# Reshaping a minibinder against a DUF4333 protein

The starting design is a 94-residue minibinder with no reliably predicted position on its target, a DUF4333 domain-containing protein from an unclassified Mycolicibacterium. The structures and binding outcomes here are all computed predictions, with no experimental measurements behind them.

Target sequence, possibly a single domain of the protein: MAGCTVSVGGRVGAPAEIAPDVPHVPRAGLEKSIKEDLSAKAGVELKSVTCDGLLKGTVGATQRCVATGADGVSYGITVRTKSVTGTHVKFDITVDDEPIK

Starting design: SDSDIEFWLSENFFRRLRRNFSFREVVEIFVRLFRSASKKTARRILRKLEKLKRRVTDPRLRRLIRRIIREALNYLLKMDDDDDSEVYINDQDQ

Folding the sequences together gives this model.
Amino acid sequence: MAGCTVSVGGRVGAPAEIAPDVPHVPRAGLEKSIKEDLSAKAGVELKSVTCDGLLKGTVGATQRCVATGADGVSYGITVRTKSVTGTHVKFDITVDDEPIK
Amino acid sequence: SDSDIEFWLSENFFRRLRRNFSFREVVEIFVRLFRSASKKTARRILRKLEKLKRRVTDPRLRRLIRRIIREALNYLLKMDDDDDSEVYINDQDQ
């Protein structure tokens, strides 16, 4: 039972992601978009945003992310795909009830 | 008006509120405040709360302020659905 996979471009140490056949937002793009949205909409200074993976371009799909502020406090974030139009995915961002720390 | 609220936010202000209202009641007061405020005012209040949080010495008040900050964040994020970033559906290249 060998888990043979044909790799192109090498190995990724991040969450085991095989790009789905469906439209999606790559992890890095999602992290960037969330960081920009929080900065623009709420005016908060963020140090980083780290997501567990990509966001599927399917209405209702979700992804978990963590935003860390400049003061070192982390916020759990749930992202949900709201709509998909062409190459544009709109998503909602919700900050979870409790910080991770 | 809105400016007055921003200038009164201090540790003593929150201490007095907690003397008269429960944790949940104070949170609800601010949730209602955010819902009636303009986006600009809500952002100003959020910035004040963030600065205050860093200076507050009482951990109970800091937790309360942190909770209010989270409610403000969620409110502000929900107000502007149309500000979603354009994203790539496949591997993006320019």
């Amino acid at each position: 039972m060998a888990g043979c996979t044909v790799s192109v471009g090498g190995r990724v140490g991040a969450p085991a992601e095989i790009a789905p056949d469906v439209p999606h937002v790559p992890r890095a793009g999602l992290e960037k978009s969330i960081k920009e949205d929080l900065s623009a909409k709420a005016g908060v200074e963020l140090k980083s945003v780290t997501c567990d993976g990509l966001l599927k371009g399917t209405v209702g799909a979700t992804q978990r992310c963590v935003a860390t502020g400049a003061d070192g406090v982390s916020y759990g974030i749930t992202v949900r795909t709201k709509s998909v139009t062409g190459t544009h995915v709109k998503f909602d961002i919700t900050v979870d009830d409790e910080p991770i720390k | 008006s809105d400016s007055d609220i921003e200038f009164w936010l201090s540790e003593n202000f929150f201490r007095r509120l907690r003397r008269n209202f429960s944790f949940r009641e104070v949170v609800e007061i601010f949730v209602r405040l955010f819902r009636s405020a303009s986006k600009k005012t809500a952002r100003r209040i959020l910035r004040k709360l963030e600065k205050l949080k860093r200076r507050v010495t009482d951990p109970r008040l800091r937790r309360l302020i942190r909770r209010i900050i989270r409610e403000a964040l969620n409110y502000l994020l929900k107000m502007d659905d149309d500000d979603d970033s354009e994203v790539y559906i496949n591997d993006q290249d320019q």

Each design applies swaps to the baseline, meaning the best binder so far. Residues belong to the binder unless marked as the target's.

## 1. R43→K, L73→N and L77→S

R43 lies in helix 4 and both leucines in helix 5; without a settled pose, their partners are unknown. This variant is predicted to bind less strongly, so the starting design remains the baseline. The pose is still uncertain, leaving no contacts to explain the decline.

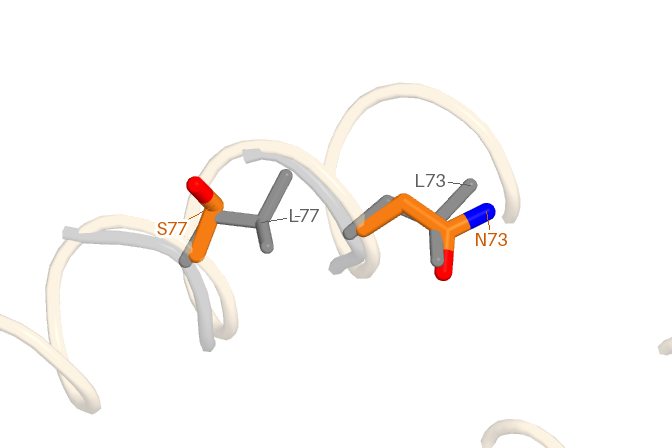
L77→S and L73→N, with the old binder overlaid on the new pose, old side chains gray and new ones orange; target residues, otherwise blue, are too distant to draw. The close-ups each come from a single predicted structure, whose polar contacts are dashed; only those that persist from model to model count as bonds in the text.

## 2. W8→L, R66→F and D84→N

These positions sit in helix 1, helix 5 and a loop, respectively, with no known partners. For binding to the target, the swaps are predicted to be beneficial, and this design becomes the baseline.

A pose now emerges. F66 rests against target V73, N84 grazes target D37, K41, K90 and D92, and L8 makes no lasting contact. The nonpolar contact at F66 may help, but its contribution cannot be separated from the others.

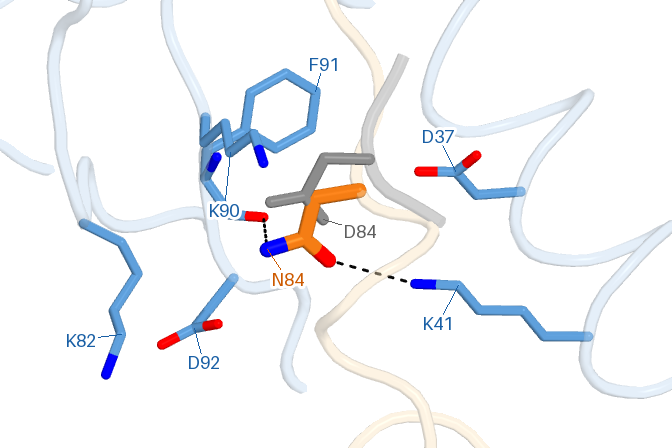
D84→N beside target D37, K41, K82, K90, F91 and D92.

## 3. R70→S

In helix 5, R70 lies against target V95 and D97 and hydrogen-bonds to the latter's backbone. When binding is computed for R70→S, the swap helps, and it is kept.

Serine bonds to the backbone of target D96. Nearby, F66 trades target V73 for target E98, and R67 meets target D97. Target D71 loses a salt bridge with K53 but also escapes the like charge of E50. A smaller side chain may let the helix settle more comfortably.

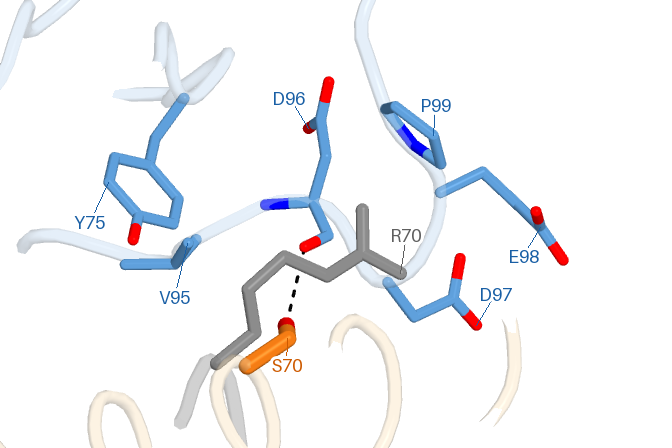
R70→S near target Y75 and the stretch from V95 to P99.

## 4. V87→I

V87, in the binder's strand, touches target V25 and pairs backbone to backbone with target V89. Here is the call for V87→I: predicted binding is flat, so valine stays. Isoleucine only brushes target T87 and H88, and R54 loses its salt bridge to target D71. The added bulk seems to offer nothing.

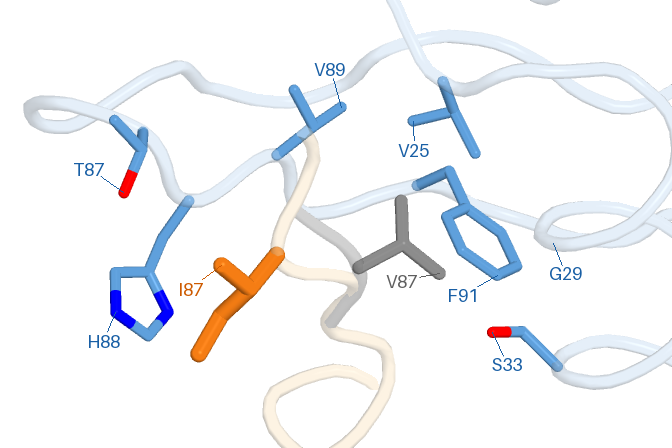
V87→I among target V25, T87, H88, V89 and F91.

## 5. K39→R

K39, in helix 4, only just reaches target K41. Basically, K39→R pushes predicted binding upward, and it joins the baseline. Arginine hydrogen-bonds to the backbone of target K41, while N84 gains a bond to target K82. The longer side chain and its broad hydrogen-bonding tip may reach a backbone oxygen that lysine misses.

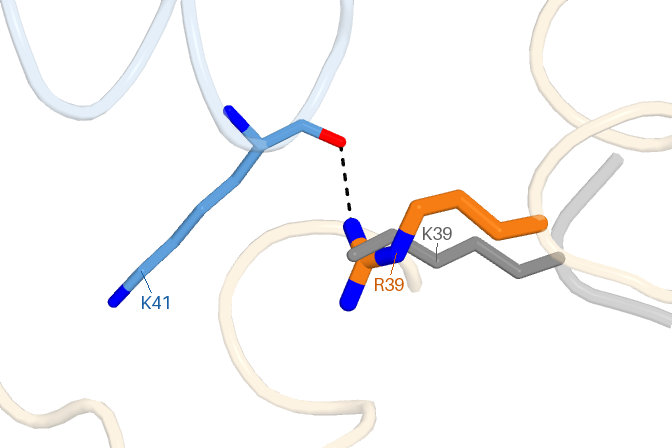
K39→R next to target K41.

## 6. L77→R

L77, in helix 5, nestles against target L38 and I93. With L77→R, the binder is predicted to hold the target far less tightly, and leucine is retained. The complex no longer has a dependable pose. Most likely, this nonpolar patch cannot accommodate a long, charged side chain that would have to give up its surrounding water.

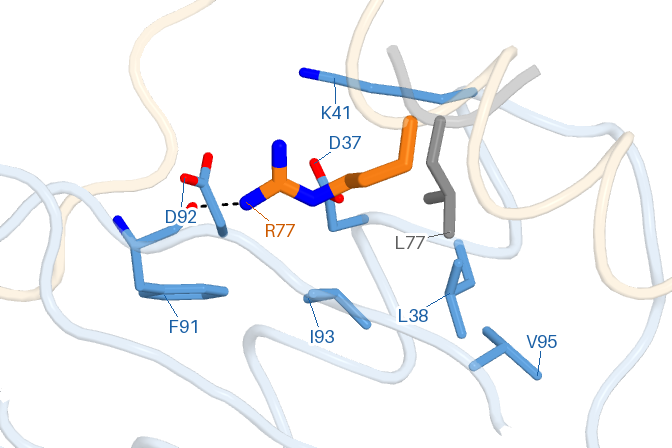
L77→R with target D37, L38, K41, I93 and V95.

## 7. R54→I, R67→Y and S85→D

R54 in helix 4 forms a salt bridge with target D71, and R67 in helix 5 leans on target D97. Loop residue S85 hydrogen-bonds to target D37 and lies against target F91, their backbones paired. The variant is expected to bind far less strongly and is set aside.

Y67 still meets target D97, but I54 scarcely reaches target D71, and D85 merely skims target V89 and K90. Bonds from K78 to target T94 and from N84 to target K82 also vanish. Repulsion between D85 and target D37 is a plausible cause, though the other swaps could share the blame.

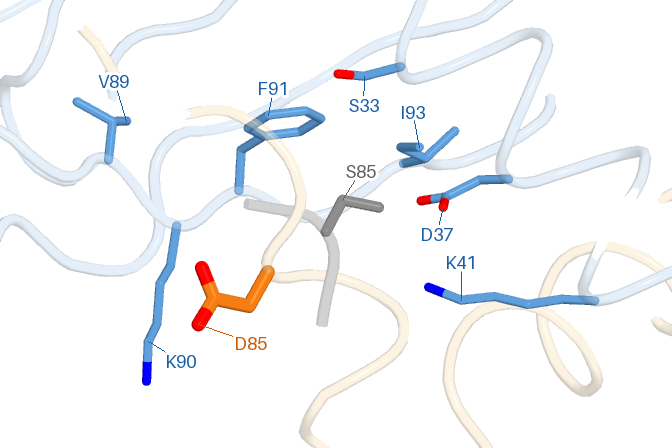
S85→D near target D37, K41, V89, K90 and F91.

## 8. R43→Q and E50→I

Along helix 4, R43 contacts target A42 and E50 hydrogen-bonds to target Y75. For modelled binding, the pair is beneficial, and both swaps carry forward.

Q43 bonds to the backbone of target K41 and sits against target A42 and G43, while I50 lightly touches target V44, D71 and Y75. L46 now meets target A42 and V44, and R47 bonds to the backbone of target G43. Together, the uncharged replacements seem to seat helix 4 more closely.

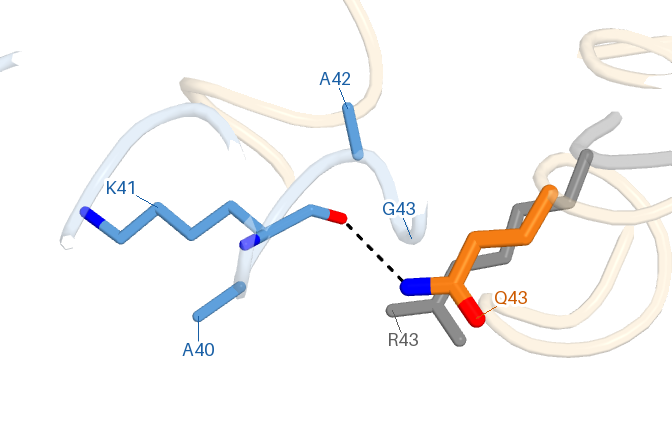
R43→Q beside target A40, K41, A42 and G43.

## 9. R63→F, F66→W and Q94→D

In helix 5, R63 forms a salt bridge with target E98, and F66 lies across target Y75, D97, E98 and P99. Terminal Q94 has no stable partner. On evaluation, these swaps hurt predicted binding, so the baseline stands.

W66 keeps the same neighbours, while F63 exchanges the salt bridge for contact with target P99. S70 loses a bond to the backbone of target V95, and Y88 loses contacts with target T87 and H88. Either the missing charge pair or the bulkier ring might be responsible.

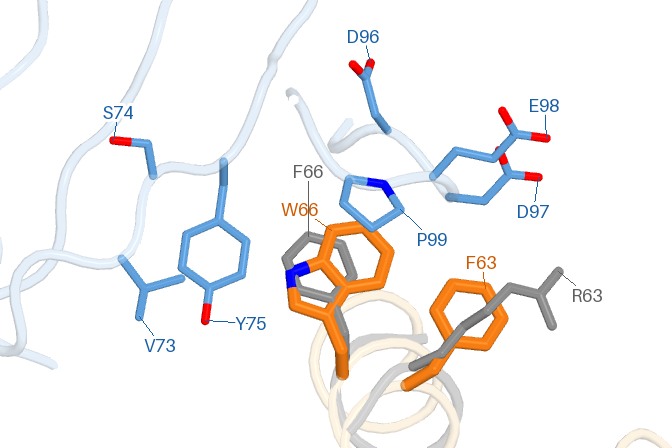
F66→W and R63→F with target Y75, D97, E98 and P99.

## 10. T57→R

Loop residue T57 makes no sustained contact with the target. The call for T57→R is that computed binding is flat, and the swap is dropped. Arginine finds no partner either, which probably explains the result. Elsewhere, E86 gains a salt bridge with target K90, and Y88 loses its bond to target H88.

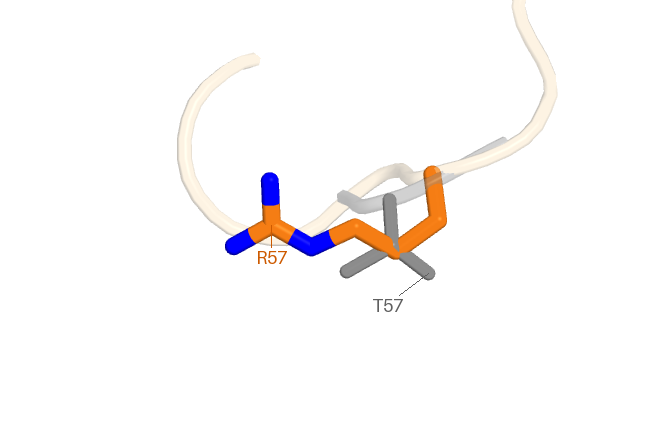
T57→R, with no target residue near enough to show.

## 11. F7→L, V31→R and K78→R

F7 in helix 1 and V31 in helix 3 lie outside the interface, while K78 in helix 5 grazes target I93 and T94. Basically, these swaps move predicted binding nowhere, and none is kept.

L7 and R31 remain unengaged. R78 touches target D92 and hydrogen-bonds to target T94 and the backbone of target I93, but Y88 loses contacts with target T87 and H88. Extra hydrogen bonds need not help, perhaps because they replace bonds to water.

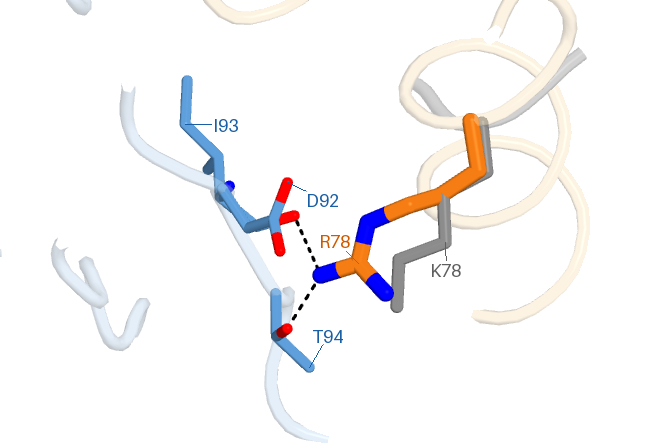
K78→R beside target D92, I93 and T94.

## 12. S70→A, Y88→S and I89→S

S70 bonds to the backbone of target V95 and D96. Strand residue Y88 contacts target T87 and H88, and loop residue I89 rests on target P23, H24 and V89. With these swaps, the modelled binder appears to bind about as tightly, and the baseline is unchanged.

All the replacements make only glancing contacts, and N90 loses its backbone pairing with target H24. A new salt bridge from R67 to target D97 may compensate. The tolerance of alanine suggests that small size matters more at position 70 than serine's hydroxyl does.

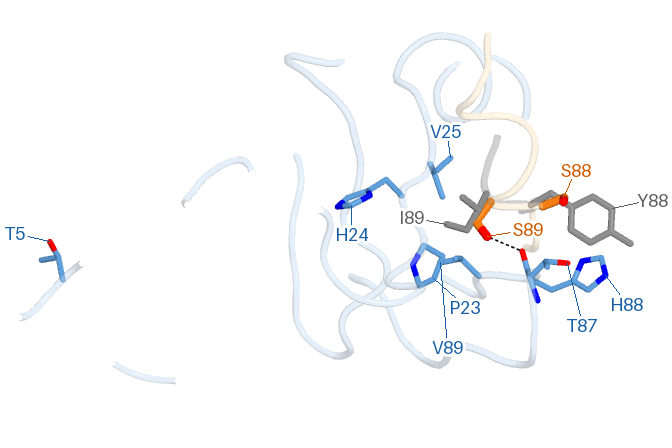
I89→S and Y88→S near target P23, H24, T87, H88 and V89.

## 13. N12→R

N12, in helix 2, has no regular partner on the target. The N12→R variant is predicted to bind about as strongly and is not adopted. Some contacts shift elsewhere, but R12 also stays out of the interface, so its charge presumably has little to act on.

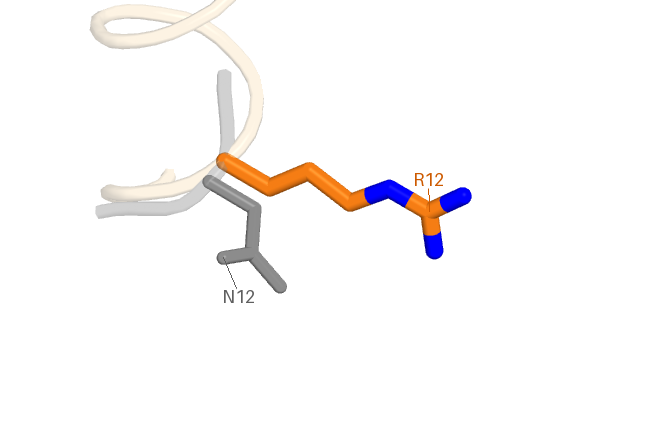
N12→R, with the target too far away to appear.

## 14. K53→Y, L73→F and Y75→H

K53 in helix 4 skims target V73. In helix 5, L73 touches target Y75 and V95, while the binder's own Y75 has no lasting contact. For binding to the target, this combination is expected to be beneficial, and it becomes the baseline.

F73 keeps leucine's partners and adds target L38, A42 and V44. Y53 and R54 settle against target V73, R54 bonds to the backbone of target D71, and H75 stays unengaged. The new rings at 53 and 73 plausibly cover enough nonpolar surface to outweigh the loss of R63's salt bridge to target E98, although neither is tested alone.

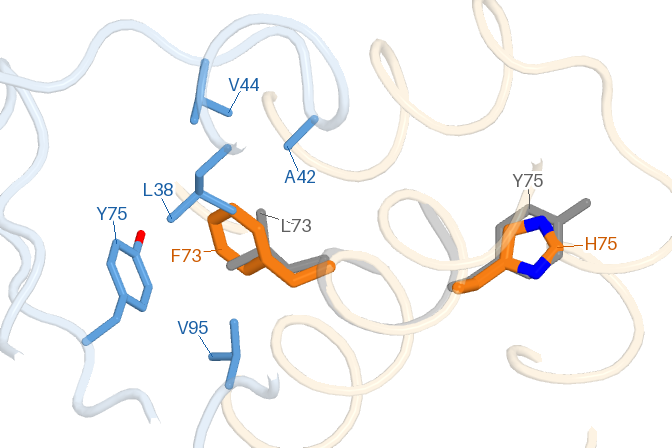
L73→F and Y75→H with target L38, A42, V44, Y75 and V95.

## 15. V31→R

V31, still outside the interface, is now swapped by itself. Binding is computed for V31→R, which neither helps nor hurts, so valine remains. E86 gains a salt bridge with target K90, but R31 finds no partner, the likely reason that little changes.

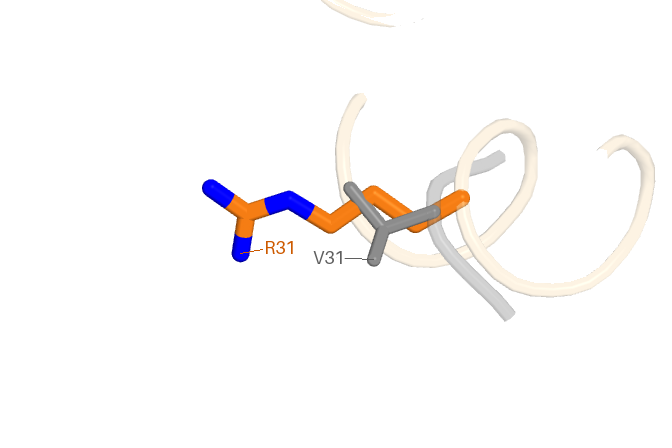
V31→R, with no target residue within drawing range.

## 16. N84→D, S85→N and Y88→K

N84 brushes target D37, S85 hydrogen-bonds to target D37, K41 and F91, and Y88 lies against target T87 and H88. Here the call is that predicted binding is flat, and the baseline holds.

D84 has no persistent contact and K88 only faint ones, but N85 preserves serine's bonds and adds another to the backbone of target F91. Compared with design 7, this suggests that position 85 accepts a neutral polar group more readily than an acidic one, though both designs include other swaps.

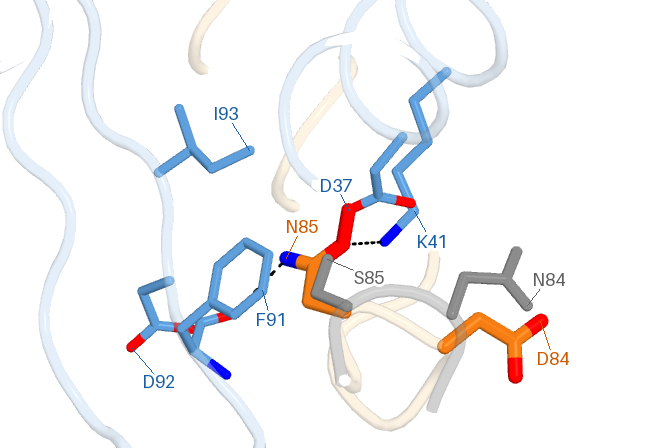
S85→N and N84→D near target D37, K41, F91, D92 and I93.

## 17. P59→R

P59, in helix 5, does not engage the target. In essence, P59→R leaves expected binding where it is, and proline stays. No contacts are gained or lost, which fits a position outside the binding face.

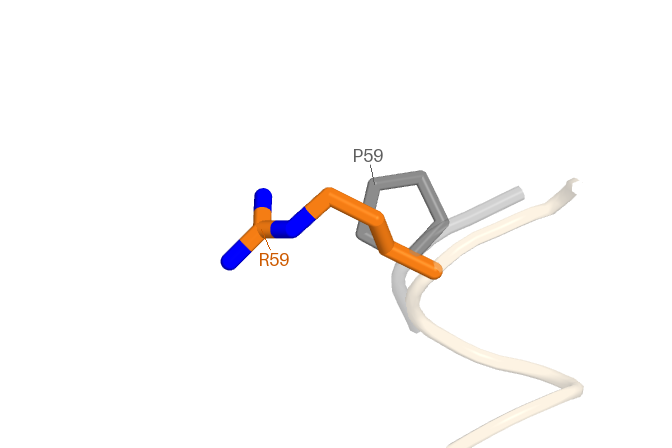
P59→R, with no target residue close enough to include.

## 18. A42→V

The binder's A42 belongs to helix 4 but has no steady partner on the target. With A42→V, the binder is predicted to bind about as tightly, and the swap is not retained. Valine makes no contact either, suggesting that a place on an interface helix is not enough to make added bulk useful.

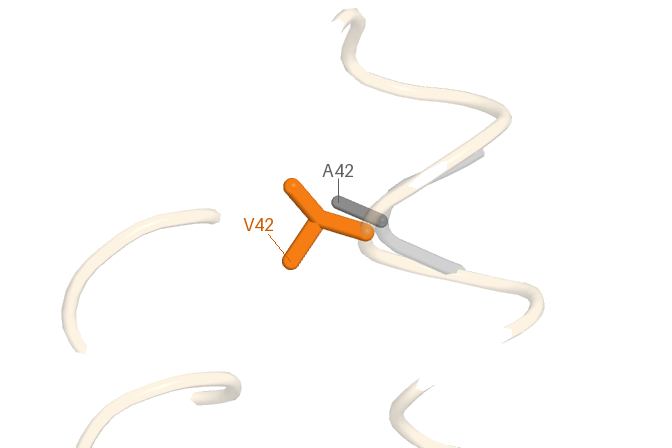
A42→V on the binder, with no target residue near enough to draw.

## 19. K40→R and D93→N

Neither K40 in helix 4 nor D93 in the tail touches the target consistently. This variant is expected to bind about as strongly, so the baseline stays. R40 and N93 also lack stable contacts, which likely explains the indifference.

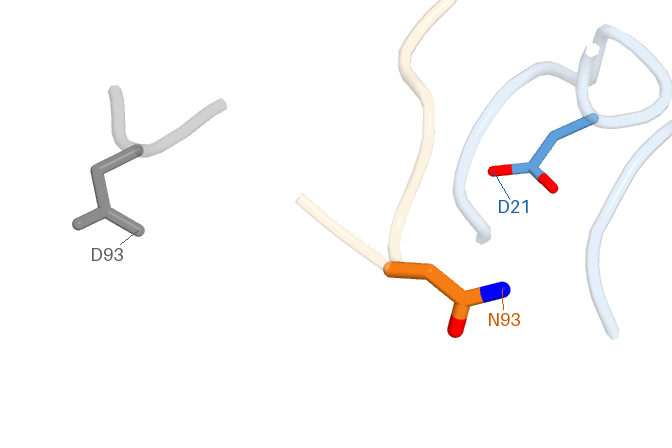
D93→N near target D21, with the old binder overlaid on the new pose.

## The final design and what this target wants

The best binder is design 14: SDSDIEFLLSENFFRRLRRNFSFREVVEIFVRLFRSASRKTAQRILRKLIKLYRRVTDPRLRRLIFRIISEAFNHLLKMDDDDNSEVYINDQDQ

It carries W8→L, K39→R, R43→Q, E50→I, K53→Y, R66→F, R70→S, L73→F, Y75→H and D84→N. Its predicted binding is far better than the starting design's, and its interface is modelled with confidence.

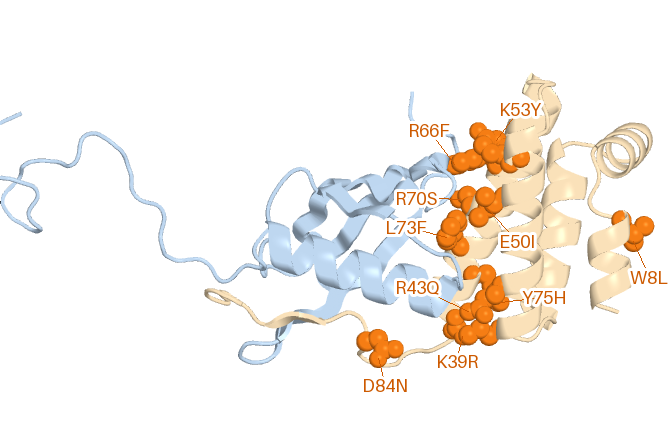
The final complex, with the target pale blue, the binder pale orange and side chains that differ from the start as orange spheres.

The predictions favor a nonpolar face on helix 5, with L77 against target L38 and I93, F73 spanning target L38, A42, V44, Y75 and V95, and F66 beside target Y75 and P99. Both phenylalanines arrive with other swaps, so their individual value is inferred. Between them, position 70 does better with a small residue such as serine.

On helix 4, the favored designs hydrogen-bond to the target backbone around K41 and G43 through the binder's R39, Q43 and R47, and place Y53 and R54 near target V73 and D71. Toward the tail, S85, V87, I89 and N90 pair backbones with target F91, V89, T87 and H24. Position 85 seems to suit a compact, neutral polar side chain, while 88 and 89 tolerate change.

The predictions argue most clearly against arginine at 77. From grouped swaps, they also caution against small polar residues at 73 and 77, an acid at 85, tryptophan at 66, and replacing the arginines that face target D71, D97 and E98 with nonpolar or aromatic residues. Swaps confined to positions outside the interface bring no predicted gain.